Editing an antibody against an HPr family phosphocarrier protein

The target is an HPr family phosphocarrier protein from Bacillota: MVEEKVVLDNDIGLMGRPAANFIQTAKKFLADVYLERDHKVFNGKSIMSVLSMGAGKGAKFTLRTDGPDEKEALEALLTYLKHDITLY

The starting antibody Fv, with its heavy chain (HC) and light chain (LC) each numbered sequentially: VH: EVQLVESGGGLVQPGGSLRLSCAASGFTFKYPRIHWVRQAPGKGLEWVASIKPGIGRTSYADSVKGRFTISADTSKNTAYLQMNSLRAEDTAVYYCARHDRGIRKYGDDNDKWKDYWGQGTLVTVSS VL: DIQMTQSPSSLSASVGDRVTITCRASQSIRNWLAWYQQKPGKAPKLLIYSASNLQSGVPSRFSGSRSGTDFTLTISSLQPEDFATYYCQQYYGPPFTFGQGTKVEIK

Predicted complex (target, then binder):
Amino acid sequence: MVEEKVVLDNDIGLMGRPAANFIQTAKKFLADVYLERDHKVFNGKSIMSVLSMGAGKGAKFTLRTDGPDEKEALEALLTYLKHDITLY
Amino acid sequence: EVQLVESGGGLVQPGGSLRLSCAASGFTFKYPRIHWVRQAPGKGLEWVASIKPGIGRTSYADSVKGRFTISADTSKNTAYLQMNSLRAEDTAVYYCARHDRGIRKYGDDNDKWKDYWGQGTLVTVSS
Amino acid sequence: DIQMTQSPSSLSASVGDRVTITCRASQSIRNWLAWYQQKPGKAPKLLIYSASNLQSGVPSRFSGSRSGTDFTLTISSLQPEDFATYYCQQYYGPPFTFGQGTKVEIK
């Protein structure tokens, strides 16, 4: 399992279309995807779980991936969250 | 110190039910994948089921699908194997195991594996 | 499902011999293969992880290698304490299948 801390910088955070696109990216990988915020764990491949995290602008959470392609998954999701989330 | 302790094994009749427990200490059940592995007398190792407790992801061997249910209670640091519709071929020592690389920061190339097994609990399915 | 074909099912060797055990995966599992040693009445003990990495506390006479979907456990100089059954297991994805085992006996 690999981890990295994330701070959301887009206006709506990880909700609506940004959340849907995050799920679509996460589902390309075999690795499971975890989001942890305020000591609660969320399934990064479940749209209902991600939305329940309630992560708006400036939200801080830890992104974790676990599986045979965990490094590739984490890199793709970090790239999405840091760069691509504002394009869509 | 990391420990896994299985309990709940015993003698049961065909068609019966049994619940195994795997109590963990020295780590939290939040992220590690927990496995049940069984070994029939004089036979090889057979993977039975696994769970990722933090997200509730479960997987089963075809030989037990529909009959066995793996679960975890993270507040009790305990995994469970509910075994229903037991058959003679389910007779085995059941091990609880953890096998993963733990948690690493992105870019950390440390590849140390964590591998822990309980001592097993015997399940005998006999008339 | 990923099947692991392990061979031989048993072997006899003398102390000091080089012993080789093989597993073949039915599909690509990259390097996600473990080798276990099991002695009678005991839980399995991890020897090799990620196909070739020696677990801490395991003697250096044990080594693992990969060529495509073919995996090899080698004991360079068999010792009396190496009497055991050896298993490969893939951990690429569920079901996390084991090979059928190789029983190593001393002549």
């Amino acid at each position: 399992m690999v981890e990295e801390k994330v701070v959301l910088d887009n206006d709506i955070g990880l909700m609506g279309r940004p959340a849907a696109n995050f799920i679509q990216t996460a589902k390309k990988f075999l690795a499971d995807v975890y989001l942890e915020r305020d000591h609660k764990v969320f399934n990064g491949k479940s749209i209902m779980s991600v939305l329940s995290m309630g992560a708006g602008k400036g939200a801080k959470f830890t992104l974790r991936t676990d599986g045979p392609d965990e490094k590739e998954a984490l890199e793709a999701l970090l790239t999405y969250l840091k760069h691509d989330i504002t394009l869509y | 110190e990391v420990q896994l302790v299985e309990s709940g094994g015993g003698l049961v009749q065909p068609g019966g039910s049994l619940r195994l427990s795997c109590a963990a200490s020295g780590f939290t059940f939040k992220y590690p994948r927990i496995h049940w592995v069984r070994q029939a007398p004089g036979k090889g190792l057979e993977w039975v089921a696994s769970i990722k407790p933090g997200i509730g992801r479960t997987s089963y061997a075809d030989s037990v699908k529909g009959r066995f249910t793996i679960s975890a209670d993270t507040s009790k640091n305990t995994a469970y194997l509910q075994m229903n519709s037991l058959r003679a071929e389910d007779t085995a020592v059941y091990y609880c195991a953890r096998h993963d690389r733990g948690i690493r920061k992105y870019g950390d190339d440390n590849d140390k594996w964590k591998d822990y097994w309980g001592q097993g609990t015997l399940v005998t399915v006999s008339s | 499902d990923i099947q692991m074909t392990q061979s031989p099912s048993s072997l006899s060797a003398s102390v000091g011999d080089r012993v080789t055990i093989t597993c073949r995966a039915s599909q690509s599992i990259r390097n996600w293969l473990a080798w276990y040693q099991q002695k009678p009445g005991k839980a399995p003990k991890l020897l090799i992880y990620s196909a070739s990495n020696l677990q801490s506390g395991v003697p250096s006479r044990f080594s693992g290698s990969r060529s495509g979907t073919d995996f090899t456990l080698t004991i360079s100089s068999l010792q009396p304490e190496d009497f055991a059954t050896y298993y490969c297991q893939q951990y690429y994805g569920p079901p996390f299948t084991f090979g059928q085992g190789t029983k190593v006996e001393i002549k």

None of these antibodies has been made or tested, so every structure and outcome here is a computed prediction.

The first step changes HC tyrosine 106 to leucine, in CDR-H3, and the variant ranks about level with the start. The tyrosine makes a backbone hydrogen bond with the target's Glu3 and rests against helix residues Leu74 and Glu75. Leucine keeps all of that and adds contact with Glu4 and Lys71, so an aromatic ring seems dispensable here. The starting design remains the incumbent, the best so far.

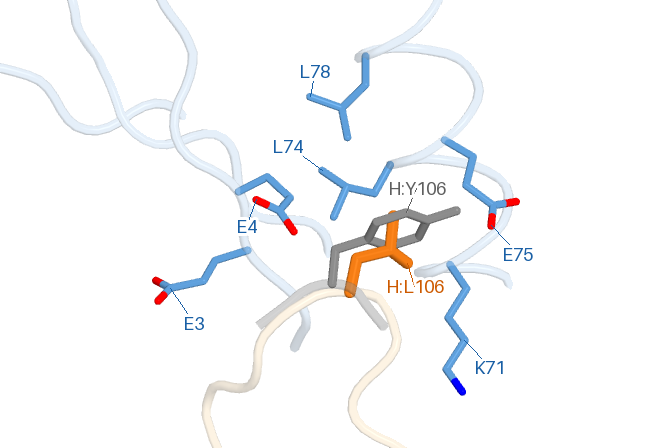
HC tyrosine 106 to leucine, with the old side chain in gray, the new one in orange, and target residues including Glu3, Leu74 and Glu75 in blue. Here and below, any dashes link polar atoms that lie close in one sampled model; a bond that most other predictions lack is treated as absent in the text.

Step 2 pairs HC arginine 57 to tyrosine with LC arginine 30 to asparagine, and ranks lower. HC Arg57, in CDR-H2, forms a salt bridge with the target's Asp32, while LC Arg30, in CDR-L1, bridges to Glu72 and hydrogen bonds to the Pro68 backbone. Neither neutral replacement holds a steady contact, although HC Arg33 picks up Asp32. Losing positive charge beside acidic residues is the likely cost, but the two edits cannot be separated.

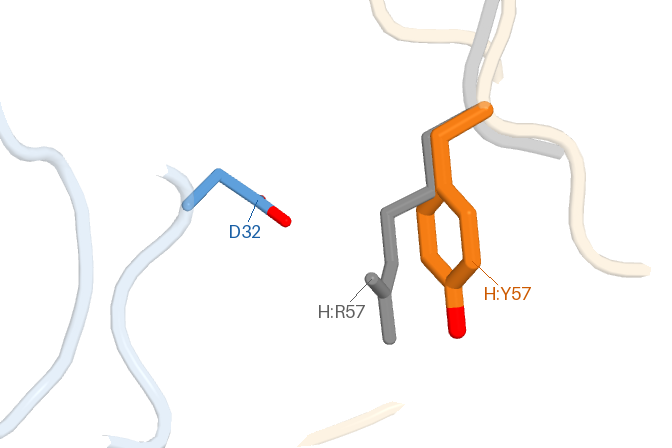
HC arginine 57 to tyrosine, beside target Asp32.

Changing HC glycine 102 to tyrosine in step 3 ranks higher and gives a new incumbent. The glycine's backbone hydrogen bond with the target's Met1 disappears, and the tyrosine only grazes that residue. Next door, however, HC Arg101 gains a salt bridge with Asp66. The benefit may be indirect, with a less flexible residue settling CDR-H3 into a more useful shape.

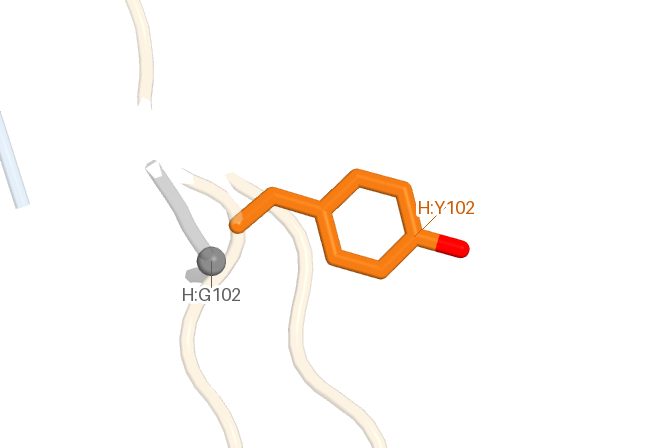
HC glycine 102 to tyrosine, with no target residue near enough to draw.

In step 4, LC tryptophan 32 to tyrosine ranks far lower, and the complex cannot be modelled with confidence. The tryptophan, in CDR-L1, lies against Gly67 and Pro68 in a target loop. Glycine and proline offer a good surface for a broad, flat ring, and the smaller tyrosine may cover it less well.

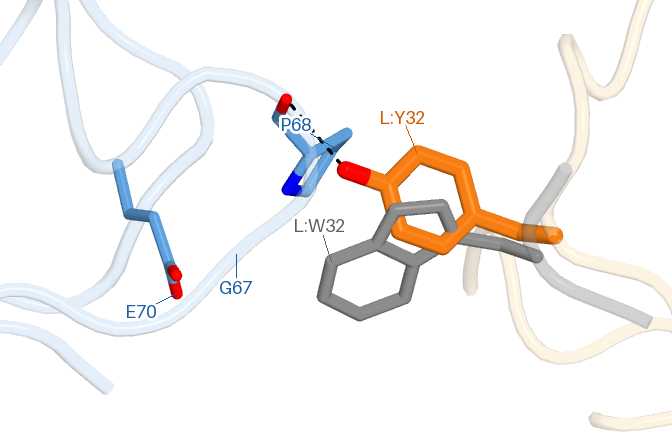
LC tryptophan 32 to tyrosine, near target Gly67, Pro68 and Glu70.

Step 5 combines HC isoleucine 55 to asparagine with HC isoleucine 103 to leucine. It ranks far lower, with no reliable binding arrangement. In the incumbent, both isoleucines sit on the target's strands: HC Ile55 against Asp32, Tyr34 and Asn43, and HC Ile103 against Met1, Glu3 and Arg64. One edit makes a nonpolar contact polar and the other moves a branch point, so either could spoil the fit.

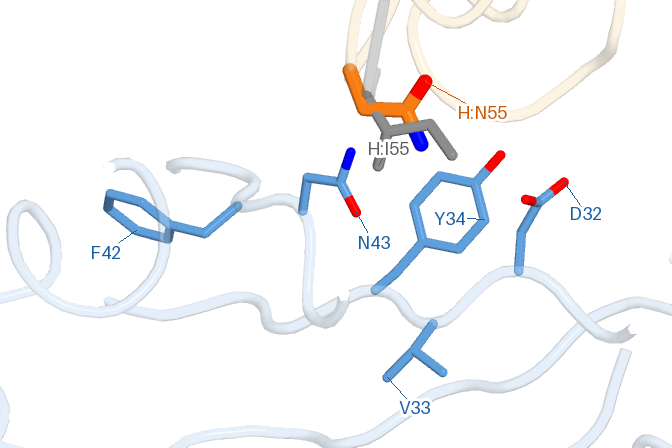
HC isoleucine 55 to asparagine, overlaid on the incumbent's pose near target Asp32, Tyr34 and Asn43.

HC isoleucine 103 to valine and LC tryptophan 32 to tyrosine, together in step 6, also rank far lower and leave the docking uncertain. Both shrink side chains that lie against the target. Since the LC edit does comparable damage alone, this says little about valine.

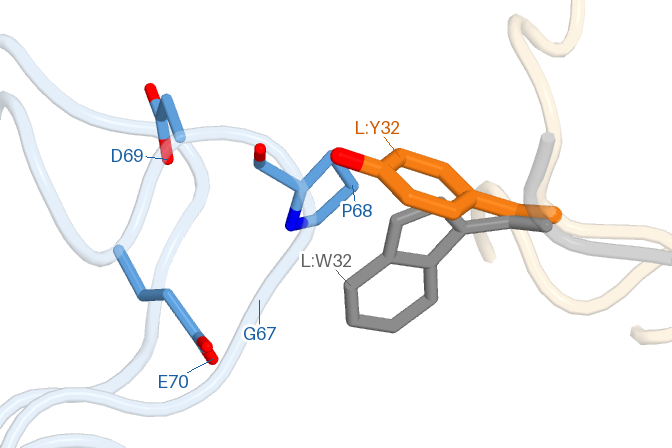
LC tryptophan 32 to tyrosine, overlaid on the incumbent's pose beside target Gly67 and Pro68.

Step 7 changes HC lysine 52 to arginine, and the design ranks far lower. This CDR-H2 lysine forms salt bridges with both Asp32 and Asp66 on the target. Arginine keeps Asp32, which HC Arg33 now also engages, but loses Asp66. Charge alone is apparently not enough: lysine's compact tip may fit between the aspartates in a way that arginine's wide, flat one cannot.

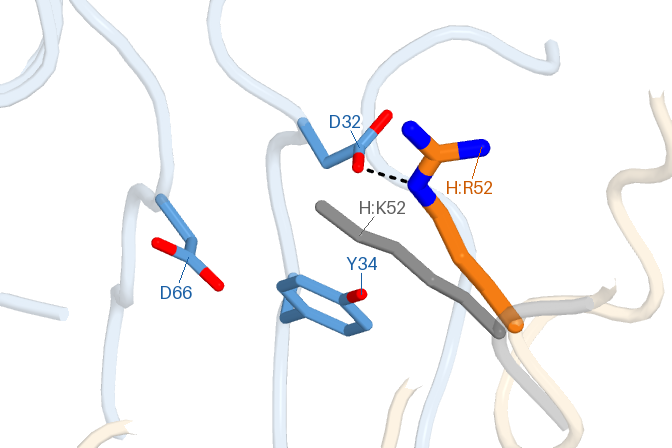
HC lysine 52 to arginine, with target Asp32, Tyr34 and Asp66.

With HC tyrosine 102 to histidine, step 8 ranks lower. Both rings only brush the target's Met1, so the contacts do not explain the difference.

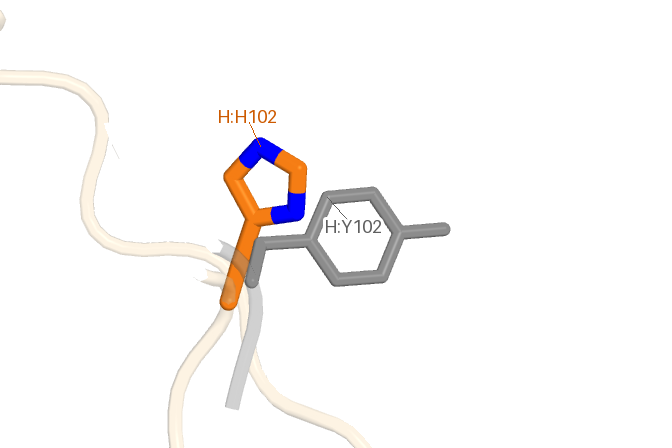
HC tyrosine 102 to histidine, with no target residue within drawing range.

Step 9, HC tyrosine 31 to arginine, ranks far lower and yields no trustworthy model of the complex. The CDR-H1 tyrosine nestles among the target's Met1, Tyr34, Val41 and Arg64, and hydrogen bonds with Glu36 and Arg64. Arginine gives up the ring and would bring positive charge close to Arg64, both plausible penalties.

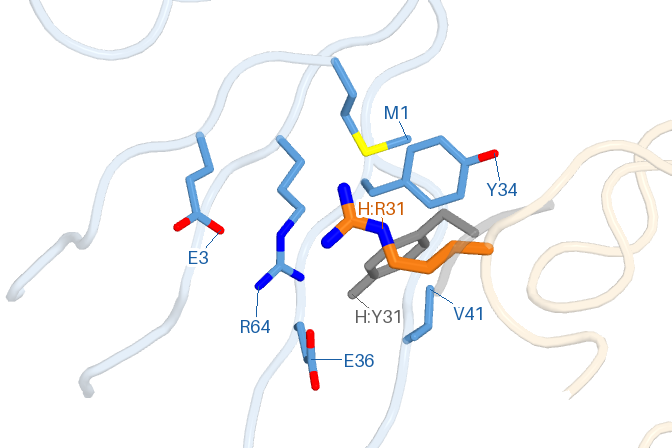
HC tyrosine 31 to arginine, overlaid on the incumbent's pose among target Met1, Tyr34, Glu36, Val41 and Arg64.

At the same position, step 10 tries HC tyrosine 31 to threonine and ranks lower. Threonine touches only the target's Met1, losing the other packing and the hydrogen bonds. It has a hydroxyl but lacks the reach, which suggests this site needs both tyrosine's ring and its polar tip.

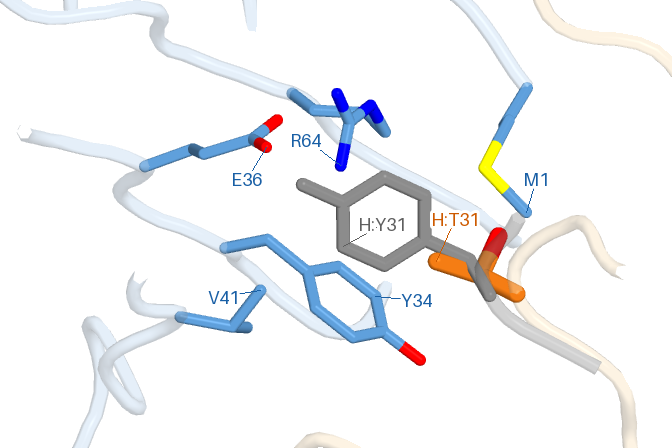
HC tyrosine 31 to threonine, with target Met1, Tyr34, Glu36, Val41 and Arg64.

Step 11 makes two CDR-H3 edits, HC tyrosine 106 to glycine and HC aspartate 111 to tyrosine. The pair ranks far lower, and its placement on the target is uncertain. In the incumbent, HC Tyr106 leans on the target's Lys71, Leu74 and Glu75 and hydrogen bonds to Glu75, whereas HC Asp111 has no lasting contact. Glycine removes that packing, but a bulky residue at HC 111 could also distort the loop.

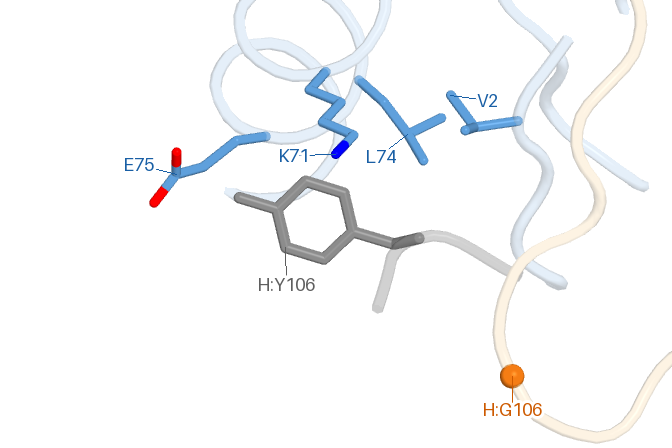
HC tyrosine 106 to glycine, overlaid on the incumbent's pose near target Lys71, Leu74 and Glu75.

HC histidine 99 to glutamine plus HC tyrosine 102 to lysine ranks lower in step 12. Neither position has much target contact before or after, yet the interface shifts. HC Lys30 gains contacts with the target's His39 and Val41, while the salt bridges from HC Arg101 to Asp66 and from LC Arg30 to Glu72 vanish. This fits an indirect effect through CDR-H3 shape, from either edit.

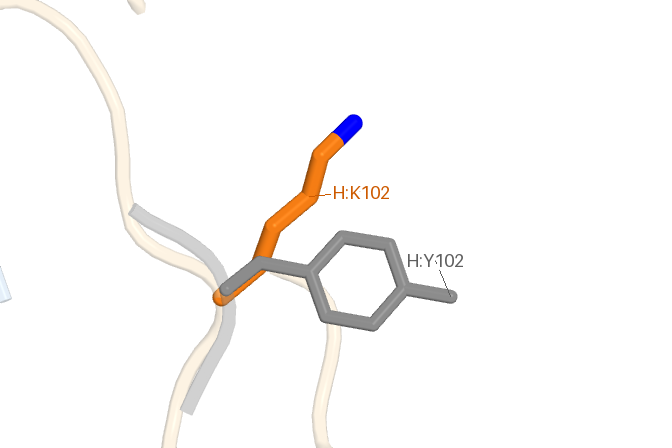
HC tyrosine 102 to lysine, with no target residue close enough to show.

Step 13 joins HC glycine 54 to alanine with HC tyrosine 106 to arginine, and ranks higher. In CDR-H2, the glycine only skims the target's Tyr34 and Val41, whereas alanine's methyl group settles against Tyr34. HC Arg106 gives up the Lys71 contact but lies along Leu74 and Leu78, makes a backbone hydrogen bond with Glu3, and forms salt bridges with Glu4 and Glu75. A long chain with a positive tip seems to suit these leucines flanked by acids, despite the nearby Lys82. The edits share the credit, and both join HC Tyr102 in the new incumbent.

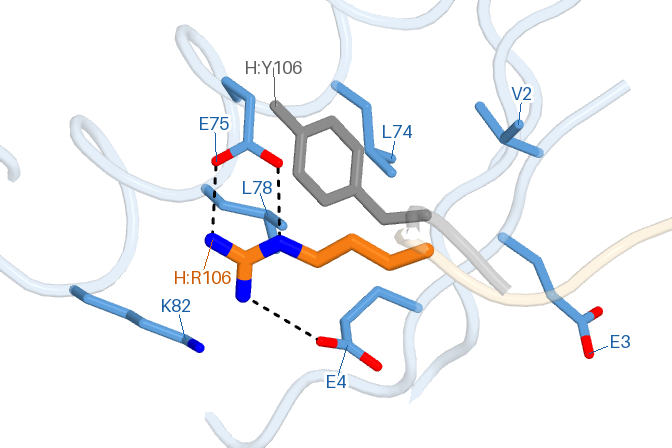
HC tyrosine 106 to arginine, among target Glu3, Glu4, Leu74, Glu75, Leu78 and Lys82.

Step 14 tries LC tryptophan 32 to tyrosine on this incumbent, and it ranks lower. The tyrosine touches the target's Pro68 and hydrogen bonds to its backbone, but the packing against Gly67 is gone. The drop is milder than in step 4, yet a hydrogen bond still appears a poor trade for the larger ring.

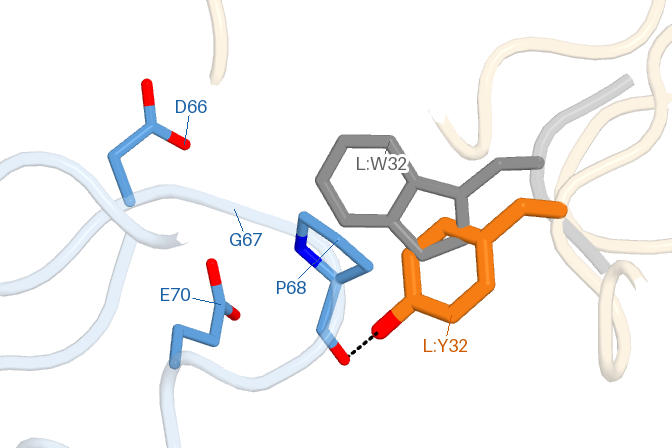
LC tryptophan 32 to tyrosine, beside target Asp66, Gly67, Pro68 and Glu70.

Combining HC lysine 105 to arginine with LC tryptophan 32 to tyrosine, step 15 likewise ranks lower. Either residue at HC 105 makes only glancing contact with the target's Glu3. The tyrosine rests on Pro68 and now hydrogen bonds to the Gly67 backbone. Losing the tryptophan could account for the result, and the arginine offers no evident rescue.

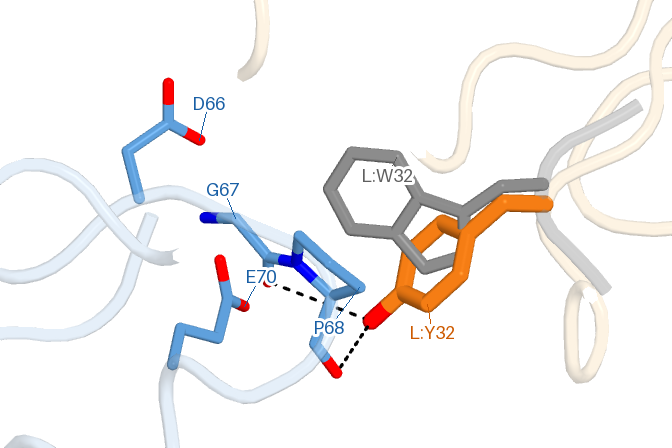
LC tryptophan 32 to tyrosine, with the target stretch around Gly67 and Pro68.

In step 16, HC isoleucine 103 to alanine and LC arginine 30 to serine rank far lower. Alanine keeps the target's Glu3 but no longer reaches Met1 or Arg64. Serine loses the Glu72 salt bridge and the hydrogen bond to Pro68. Both chains give up a foothold, and either loss could dominate.

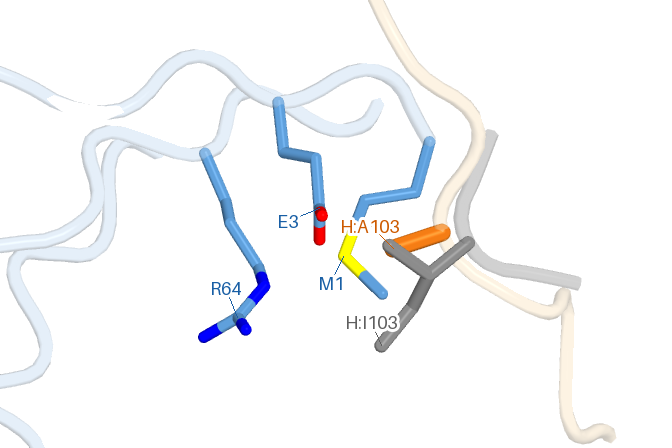
HC isoleucine 103 to alanine, facing target Met1, Glu3 and Arg64.

Step 17 takes HC isoleucine 103 to tryptophan and HC lysine 105 to asparagine. It ranks far lower, without a dependable pose. Tryptophan may be too bulky for the isoleucine's spot against the target's Met1, Glu3 and Arg64, though asparagine also removes a positive charge near Glu3.

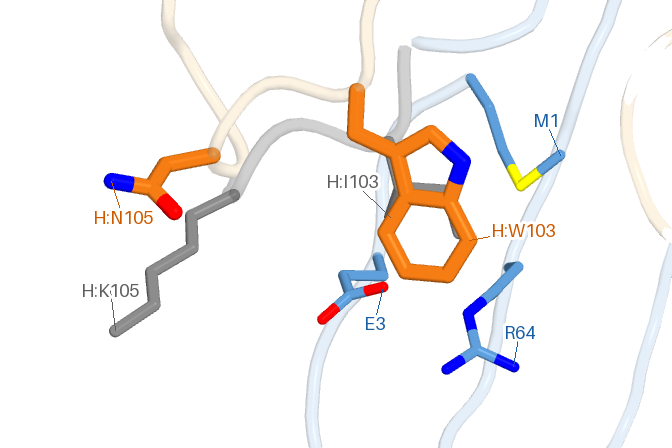
HC isoleucine 103 to tryptophan and HC lysine 105 to asparagine, near target Met1, Glu3 and Arg64.

LC glycine 93 to asparagine, in step 18, leaves the ranking about unchanged. This CDR-L3 glycine has no stable target contact, and asparagine just grazes Leu30, probably too little to matter. The incumbent stays.

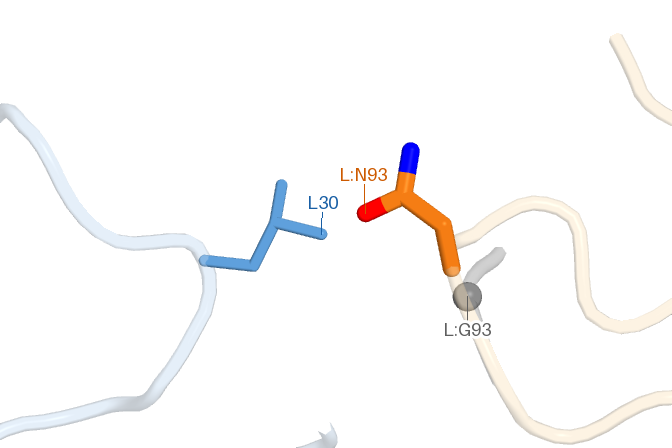
LC glycine 93 to asparagine, near target Leu30.

The best design overall comes from step 13 and carries HC glycine 54 to alanine, HC glycine 102 to tyrosine and HC tyrosine 106 to arginine. It ranks far higher than the start, with a moderately confident predicted interface.

Its sequence is: VH: EVQLVESGGGLVQPGGSLRLSCAASGFTFKYPRIHWVRQAPGKGLEWVASIKPAIGRTSYADSVKGRFTISADTSKNTAYLQMNSLRAEDTAVYYCARHDRYIRKRGDDNDKWKDYWGQGTLVTVSS VL: DIQMTQSPSSLSASVGDRVTITCRASQSIRNWLAWYQQKPGKAPKLLIYSASNLQSGVPSRFSGSRSGTDFTLTISSLQPEDFATYYCQQYYGPPFTFGQGTKVEIK

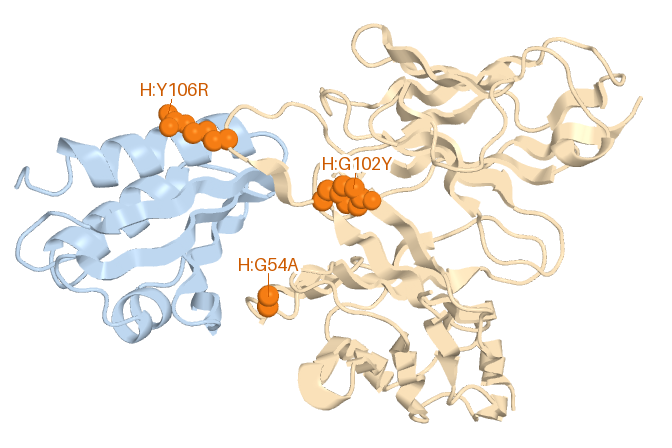
The whole final complex, with the target in pale blue, the antibody in pale orange, and side chains that differ from the start as orange spheres.

Against this target, the predictions favor well-placed positive charges facing its acidic residues. HC Lys52 spans Asp32 and Asp66, HC Arg57 meets Asp32, HC Arg106 links Glu4 and Glu75, and LC Arg30 reaches Glu72. HC Lys30, Arg101 and Arg104 make further salt bridges, and HC Arg104 and Arg106 pair their backbones with the target's first strand.

Between the charges, the models favor closely fitted shapes: tyrosine at HC 31 on the strands, tryptophan at LC 32 over Gly67 and Pro68, and isoleucines at HC 55 and 103, although those two are only ever edited alongside other positions. Tyrosine is the best residue tried at HC 102 despite hardly touching the target, and alanine at HC 54 accompanies a gain. The predictions argue against shrinking the packing residues, removing the arginines that face acids, and assuming a conservative swap is safe, since arginine at HC 52 and tyrosine at LC 32 each rank lower on their own.